# An antibody Fv against acyl-CoA dehydrogenase family member 11

The target was acyl-CoA dehydrogenase family member 11 from Anthozoa, possibly a single domain of it.

Target sequence: MDTSEVRAEHKFDRIALDKYLARHLRGYPSNSNENLVVRQYRHGQSNPTFYMRKGSQEFVMRKKPPGKLLRHAHQVEREFDFTEALHKVGFPVATPLHLCQDVSVVGTEFYIMEHVQV

Starting Fv, numbered sequentially along each chain: VH: QVQLVQSGAEVKKPGSSVKVSCKSSGGSFNGNVFSWVRQAPGQGLDWMGGILEFLEAPAYAQKFQGRVTISADIFSNTAYMELNSLTSEDTAVYFCARPKLTLNSLHMDVWGQGTTVTVSS VL: QSALTQPPAVSGTPGQRVTISCSGSDSYFERLKINWYQQFPGTAPKLLIYSNNFRASVVPDRFSGSKSGTSASLAISGLQSEDEAEYYCAAQEPSTGSFVFGGGTQLTVL

The predicted pose of the binder on its target:
């Protein structure tokens, strides 16, 4: 797994995210004894991509970067919708789990998908 | 409108590797899938695998798993297929194609021109 | 093994209607959405039909697809000499996401 600590320019409120996911993500552990682990993939050419773990549950978050998107970048809701459509027809992609368009949680829109070993 | 342009023909020795590129131009920049299909001389079409560009998540046909690596560079709109441990049975034309998702059906509507790879000792 | 079987060759004369079959095993085949591709020597395949019976953009309406039970067909009406090519049926396997091509059918126009 080729990950690092979250880059300074991509930091976000992990407590807010943890609370949000506890309310909105099916299967997310709600106990307070475990911390949300966040690491950033060294790849992720267009949108910042994060490995996340809470207890034994692993997932991936992709979020819109801060600021204005480049002309060739994808909006995260379009990524989520396209990945969901591919998943439904059986193309082997990580299962998309949740789209969040509330920018107050981590600063920008994001979505969650299952962690799949490459 | 969408075009796929592949790298040029290659001649390789057995045991070596080949890496073919496929550059996409035109069309929408929204989430593309690239597929790789090969065709040995006088034979049919074999799907090798594909990749969802923005996730950098390749998928491989079982026949090629372990020998093929598929990757993409979203900033250059280029996909790559690398095939290792070549034998004369890998002599073929290698096509990239862009699957299109319409009405919950995935089909290859745009194809590259093909790249001939010849493996000879 | 390829799940899709095609006859290796068919022929017809200009103006005729010809069909090219594509078949598979029972319930497996019923779940597939069949695509059809045309390929001339030395060129890339070209999509003709997707999702069993939808024509791709700019494909003449004399090309049509159908699917029933364990068989699918590509029909070409008003056969022309330029239709001489190799034709492949194909499908995406829903459980694995792999693409499967039939063995191909060479159409000869006499």
């Amino acid at each position: 797994m080729d990950t690092s600590e979250v880059r300074a320019e991509h930091k976000f409120d992990r407590i807010a995210l943890d609370k949000y996911l506890a309310r909105h993500l099916r299967g997310y552990p709600s106990n307070s004894n475990e911390n949300l682990v966040v690491r950033q993939y060294r790849h992720g050419q267009s949108n910042p991509t994060f490995y996340m773990r809470k207890g034994s549950q692993e997932f991936v978050m992709r979020k819109k970067p801060p600021g204005k998107l480049l002309r060739h970048a994808h909006q995260v809701e379009r990524e989520f919708d396209f990945t969901e459509a591919l998943h439904k027809v059986g193309f082997p992609v990580a299962t998309p789990l949740h789209l969040c368009q509330d920018v107050s949680v981590v600063g920008t829109e994001f979505y969650i998908m299952e962690h799949v070993q490459v | 409108q969408v075009q796929l342009v592949q790298s040029g023909a290659e001649v390789k020795k057995p045991g070596s590797s080949v890496k073919v590129s496929c550059k996409s131009s035109g069309g929408s920049f929204n989430g593309n899938v690239f597929s790789w299909v090969r065709q040995a001389p006088g034979q049919g079409l074999d799907w090798m695998g594909g990749i969802l560009e923005f996730l950098e998540a390749p998928a491989y046909a079982q026949k090629f798993q372990g020998r093929v690596t598929i990757s993409a560079d979203i900033f250059s709109n280029t996909a790559y297929m690398e095939l290792n441990s070549l034998t004369s049975e890998d002599t073929a034309v290698y096509f990239c194609a862009r699957p299109k998702l319409t009405l919950n059906s995935l089909h290859m509507d745009v194809w590259g021109q093909g790249t001939t790879v010849t493996v000879s000792s | 093994q390829s799940a899709l079987t095609q006859p290796p060759a068919v022929s017809g004369t200009p103006g005729q209607r010809v069909t090219i079959s594509c078949s598979g095993s029972d319930s497996y085949f019923e779940r597939l959405k069949i695509n059809w591709y045309q390929q001339f020597p030395g060129t890339a395949p070209k999509l003709l039909i997707y999702s069993n019976n939808f024509r791709a953009s700019v494909v003449p309406d004399r090309f049509s697809g159908s699917k029933s039970g364990t068989s699918a067909s590509l029909a070409i009406s008003g056969l022309q000499s330029e239709d001489e090519a190799e034709y492949y049926c194909a499908a995406q396997e829903p459980s694995t996401g792999s693409f499967v091509f039939g063995g191909g059918t060479q159409l000869t126009v006499l």

Nothing was measured experimentally; all structures and binding effects are computational predictions.

## The three VH loops

The first mutant carried VH N30T in CDR-H1, where Asn30 had no stable contact with the target. With threonine swapped in, the Fv was predicted to bind much like its parent, the starting design. Thr30 made no stable contact either, which probably explains the indifference.

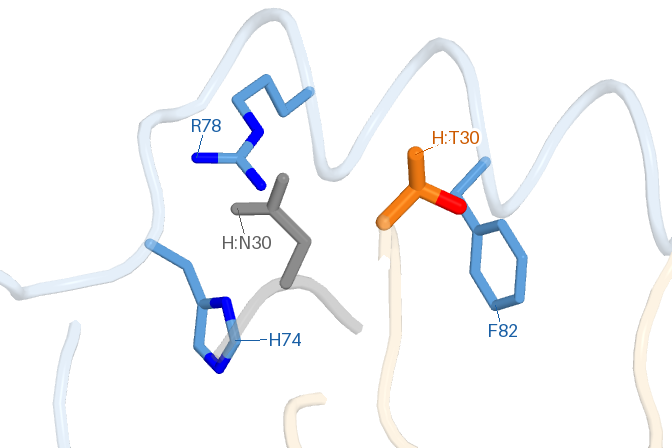
VH N30T with target His74, Arg78 and Phe82; in the close-ups, old side chains are gray, new ones orange and target residues blue. Throughout, dashed lines are the polar contacts of just the one model drawn; the text goes by what most predictions agree on, which may be fewer bonds.

VH A59V enlarged a CDR-H2 alanine that rested against target Pro92. Set against the parent, its predicted binding was far inferior. No reliable bound arrangement emerged, so the reason is an inference: there may have been no room for two more methyl groups beside the proline.

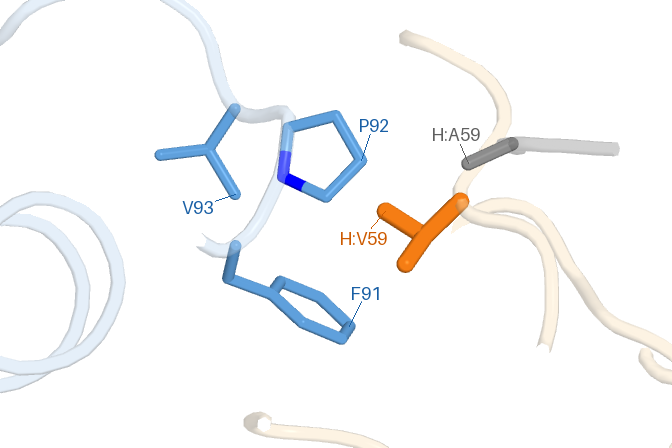
VH A59V with target Phe91, Pro92 and Val93.

VH N30S put a smaller polar residue in place of the noncontacting Asn30. Binding was expected to be neither stronger nor weaker. Serine, like threonine, stayed clear of the target, and Asn30 was retained.

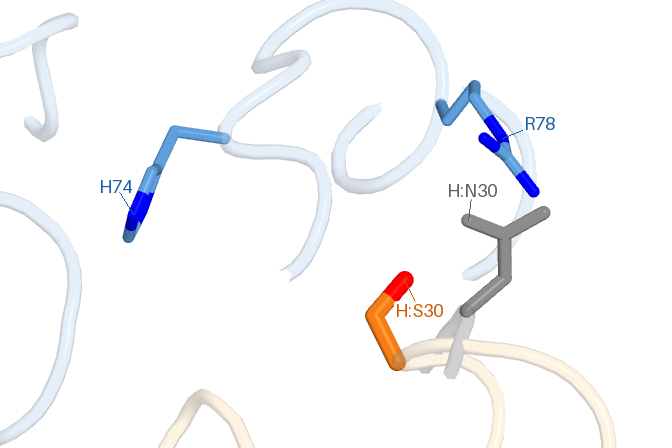
VH N30S with target His74 and Arg78.

VH L101H altered a CDR-H3 leucine that lay against Phe82, Ala85 and Val89 on a target helix. The predicted effect on binding was strongly detrimental, and the mutant could not be placed with confidence. Burying histidine's polar ring costs hydrogen bonds to water, which this hydrophobic surface was probably unable to replace.

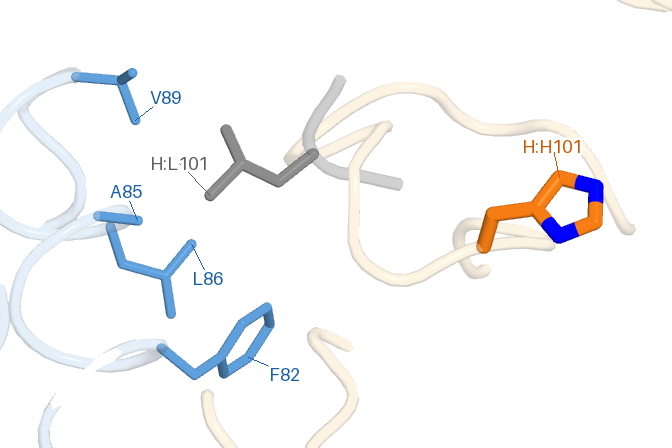
VH L101H, overlaid on the parent's pose, with target Phe82, Ala85, Leu86 and Val89.

## CDR-H2 and neighboring CDR-H1

VH L52I moved the branch point of a CDR-H2 side chain that touched target Phe82, Leu86 and Val93. The Fv ended up binding about as well as the parent in the prediction. Ile52 kept Leu86 and Val93 and traded Phe82 for Phe91, apparently an even exchange between hydrophobic neighbors. Leu52 stayed.

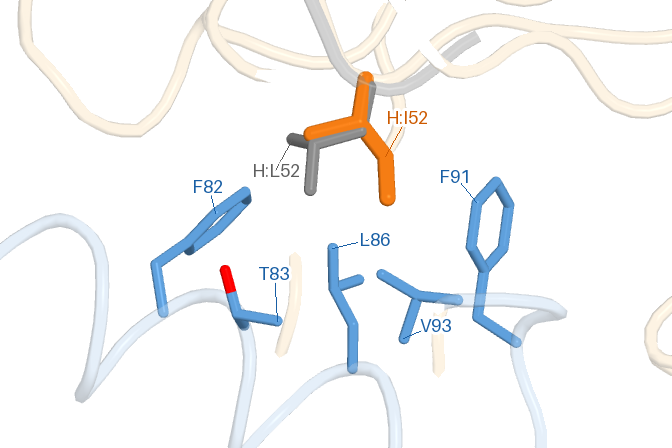
VH L52I with target Phe82, Thr83, Leu86, Phe91 and Val93.

VH I51K replaced the adjacent isoleucine, which had no lasting target contact. Its computed binding proved far inferior to the parent's, with no dependable pose. Contacts did not explain this. However, this isoleucine usually points into an antibody's own core, where a charge could disturb the support for CDR-H2.

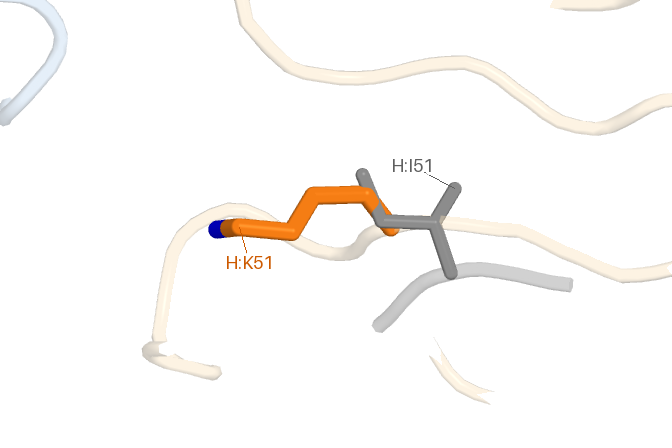
VH I51K, with no target residue close enough to be drawn.

VH F29D exchanged an aromatic ring for a carboxylate at a CDR-H1 position with no steady target contact. Binding was expected to be stronger, and this mutant became the parent. Asp29 did not engage the target either, but VH Ala59 gained a contact with target Phe91, while VH Leu52 lost target Val93. The benefit may have come indirectly from a change in how the loops sat, though the contacts did not establish a cause.

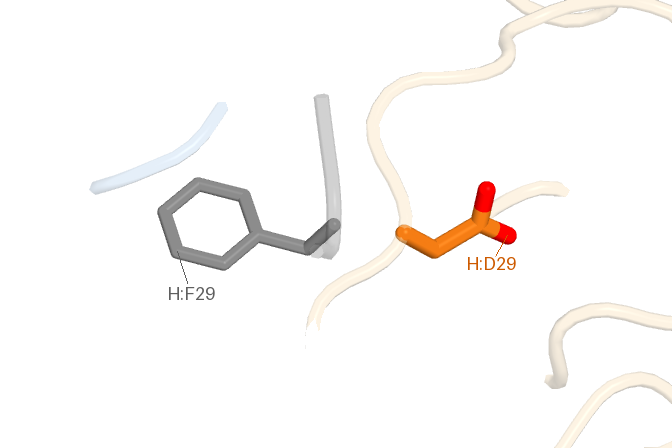
VH F29D, with the old binder overlaid on the new pose and no target residue close enough to be drawn.

## CDR-H1 and the surface around target Arg62

VH L55F enlarged a CDR-H2 leucine that packed against Arg62 and Met113 in the target's strands. The modelled effect on binding was severely detrimental. Phe55 kept both partners and added target Thr83 and Tyr111, but VH Ala59 lost target Phe91 and VH Leu101 lost target Phe82. The ring probably shifted the Fv, buying local contacts at the expense of packing elsewhere.

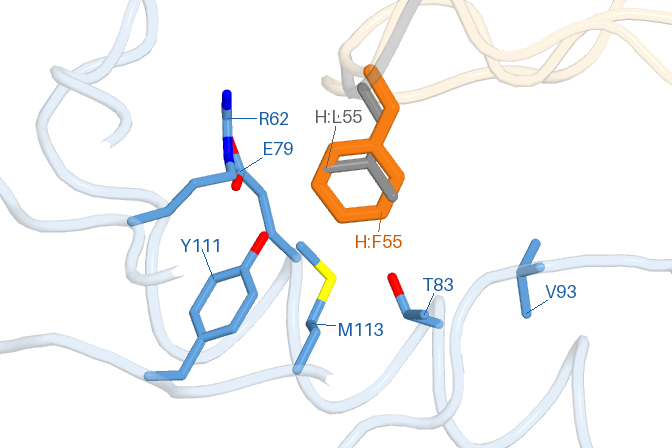
VH L55F with target Arg62, Glu79, Thr83, Val93, Tyr111 and Met113.

VH L55M placed a flexible, unbranched chain at the same site between target Arg62 and Met113. The result was a weaker predicted binder, though the drop was smaller than with phenylalanine. Met55 held both contacts and reached target Tyr111, while VH Ala59 again lost target Phe91. Extra reach seemed a poor substitute for leucine's compact shape.

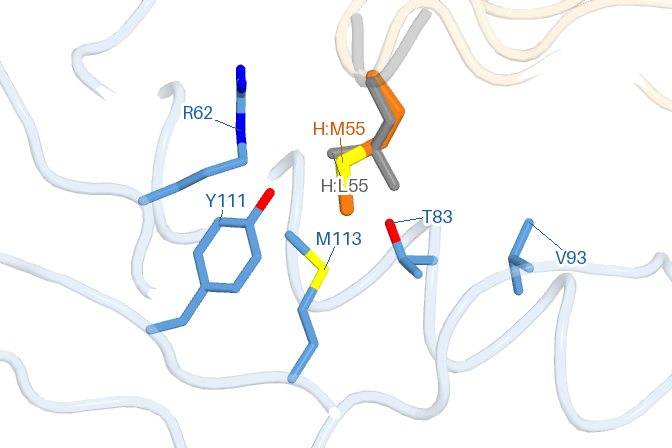
VH L55M with target Arg62, Thr83, Val93, Tyr111 and Met113.

VH S28T added a methyl group to a CDR-H1 serine with no persistent target contact. Predicted binding was essentially indistinguishable from the parent's. Thr28 also stayed off the target, and a new contact between framework VH Ile74 and target Ser46 brought no evident benefit. Ser28 was kept.

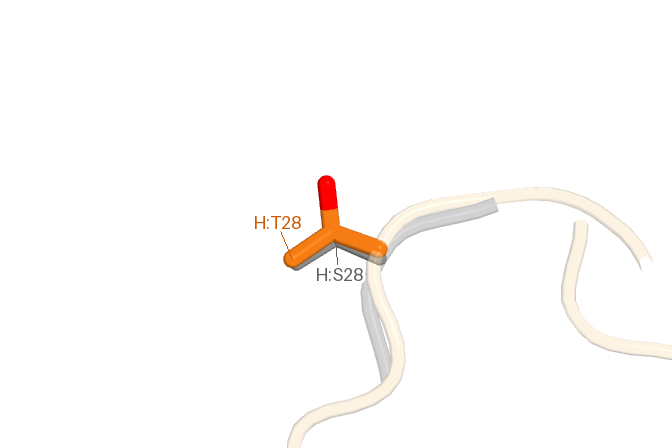
VH S28T, with no target residue close enough to be drawn.

VH E56R reversed the charge of a CDR-H2 glutamate that only grazed target Gln45 in the parent, although it had hydrogen-bonded to it in the starting design. Binding was expected to be far weaker, and no convincing pose was found. So light a contact hardly accounted for the loss. More plausibly, the long, positive side chain crowded the Gln45 loop or was repelled by nearby target Arg62.

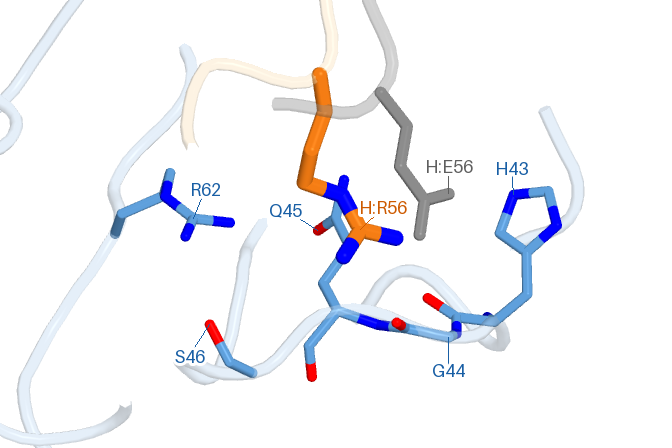
VH E56R, overlaid on the parent's pose, with target His43, Gly44, Gln45, Ser46 and Arg62.

## From target Phe82 to Met113 and Phe91

VH L52F introduced a ring where Leu52 now touched target Phe82 and Leu86. The predicted effect was strongly detrimental, leaving no well-defined complex. Since isoleucine had been tolerated, the site appeared to accept leucine-sized aliphatic groups but to lack space for phenylalanine.

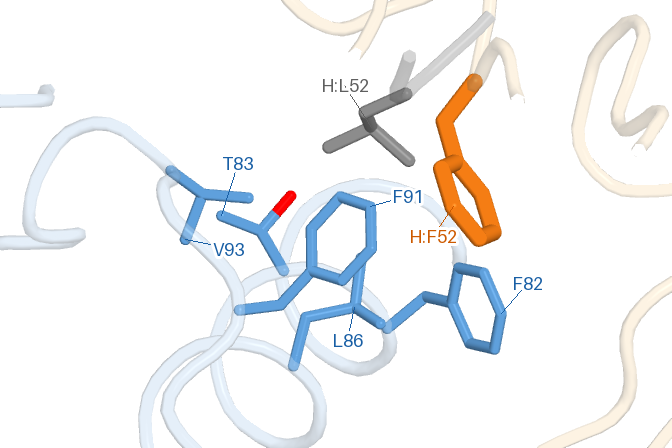
VH L52F with target Phe82, Thr83, Leu86, Phe91 and Val93.

VH L55T shortened the leucine on target Arg62 and Met113 and added a hydroxyl. With this swap, the Fv became a much weaker predicted binder. Thr55 touched only Met113, probably being too short to lie along the aliphatic stem of Arg62. VH Leu52 regained target Val93 and VH Phe75 met target Gly44, but the contact between VH Ala59 and target Phe91 vanished, as with both other substitutions here.

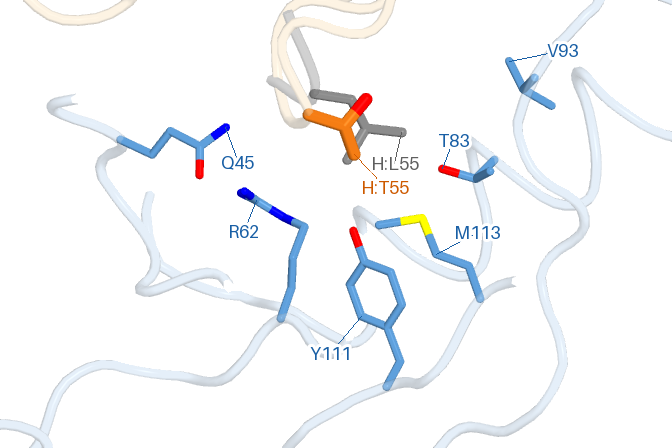
VH L55T with target Gln45, Arg62, Thr83, Val93, Tyr111 and Met113.

VH G50K put a long, charged side chain at the base of CDR-H2, where glycine had just brushed target Phe91. Against the parent, its computed binding was far inferior. Lys50 packed on target Phe91 and Pro92, and VH Leu52 also reached Phe91. However, VH Ala59 lost Phe91, and both VH Asn32 and Leu101 lost target Phe82. Lysine likely acted as a wedge, while also bringing a charge to a nonpolar surface.

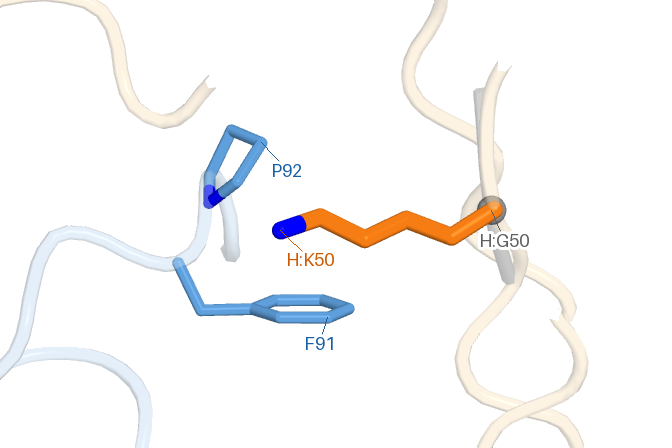
VH G50K with target Phe91 and Pro92.

VH V33S made a CDR-H1 position smaller and polar, where valine had touched target Phe82, Leu86 and Phe91. Binding was expected to be much weaker, and the model could not settle on a pose. Serine presumably left a gap and an unpaired hydroxyl in the middle of the hydrophobic patch.

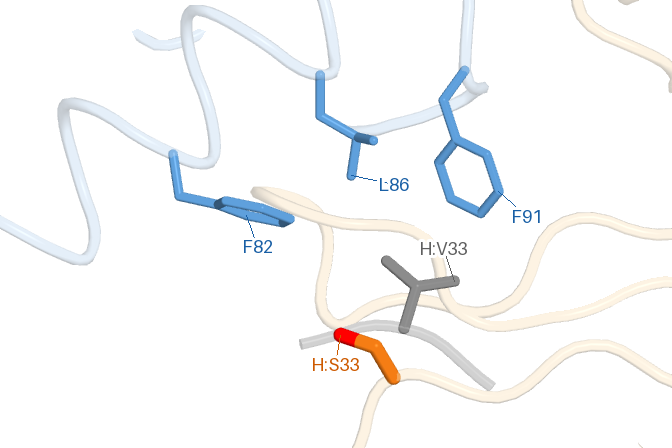
VH V33S, overlaid on the parent's pose, with target Phe82, Leu86 and Phe91.

## CDR-L3 and the loop at target Gly90

VL P94A replaced a CDR-L3 proline that had no steady hold on the target. The predicted effect on binding was favorable, and the substitution was carried forward. Ala94 only skimmed target Val89 and Gly90, but nearby VL Gln92 gained a hydrogen bond to the backbone of target Gly90 and packed against Phe91. Removing proline's backbone constraint may have let the loop bring that glutamine into position.

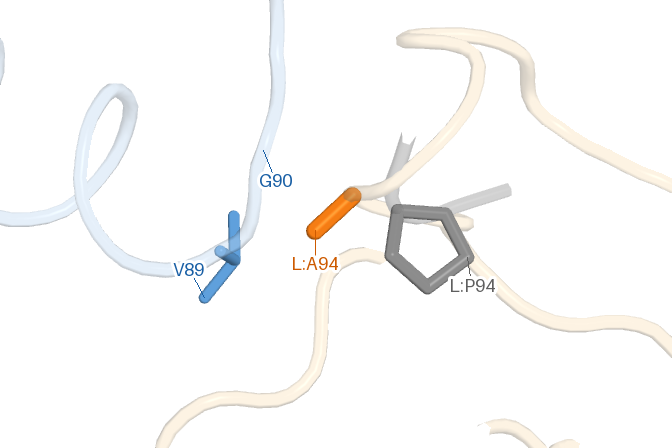
VL P94A with target Val89 and Gly90.

## What this target wants from a binder

The best design overall was VH F29D + VL P94A. It had a confidently modelled interface and was predicted to bind far better than the starting Fv.

Final sequence: VH: QVQLVQSGAEVKKPGSSVKVSCKSSGGSDNGNVFSWVRQAPGQGLDWMGGILEFLEAPAYAQKFQGRVTISADIFSNTAYMELNSLTSEDTAVYFCARPKLTLNSLHMDVWGQGTTVTVSS VL: QSALTQPPAVSGTPGQRVTISCSGSDSYFERLKINWYQQFPGTAPKLLIYSNNFRASVVPDRFSGSKSGTSASLAISGLQSEDEAEYYCAAQEASTGSFVFGGGTQLTVL

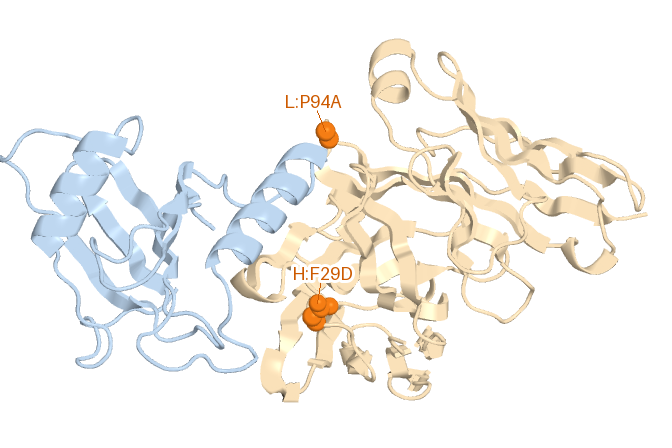
The whole final complex, with the target pale blue, the binder pale orange and side chains that differ from the start as orange spheres.

The predictions favored snug aliphatic packing on the target patch formed by Phe82, Ala85, Leu86, Val89, Phe91 and Pro92. VH Val33, Leu52, Leu101 and Leu106 covered it, with isoleucine also acceptable at 52, and the small VH Gly50 and Ala59 seemed to allow a close approach. Beside the patch, target Arg62 and Met113 were best matched by leucine at VH 55.

Polar groups anchored the edges. VH Glu56 and the backbones of framework Ala72 and Ile74 hydrogen-bonded to target Gln45, and VL Gln92 to the backbone of target Gly90. VH Phe54 made a backbone hydrogen bond to target Arg62 and packed on Glu79 and Phe82, though it was never varied.

The predictions disfavored polar replacements at VH 33, 55 and 101, added bulk or length at VH 52, 55 and 59, and the positive charges tried at VH 50, 51 and 56. Small polar exchanges at VH 28 and 30 made little difference. Both predicted gains, VH Asp29 and VL Ala94, came at loop positions with little or no direct contact, which argues for preserving the hydrophobic center and exploring the residues that shape the loops around it.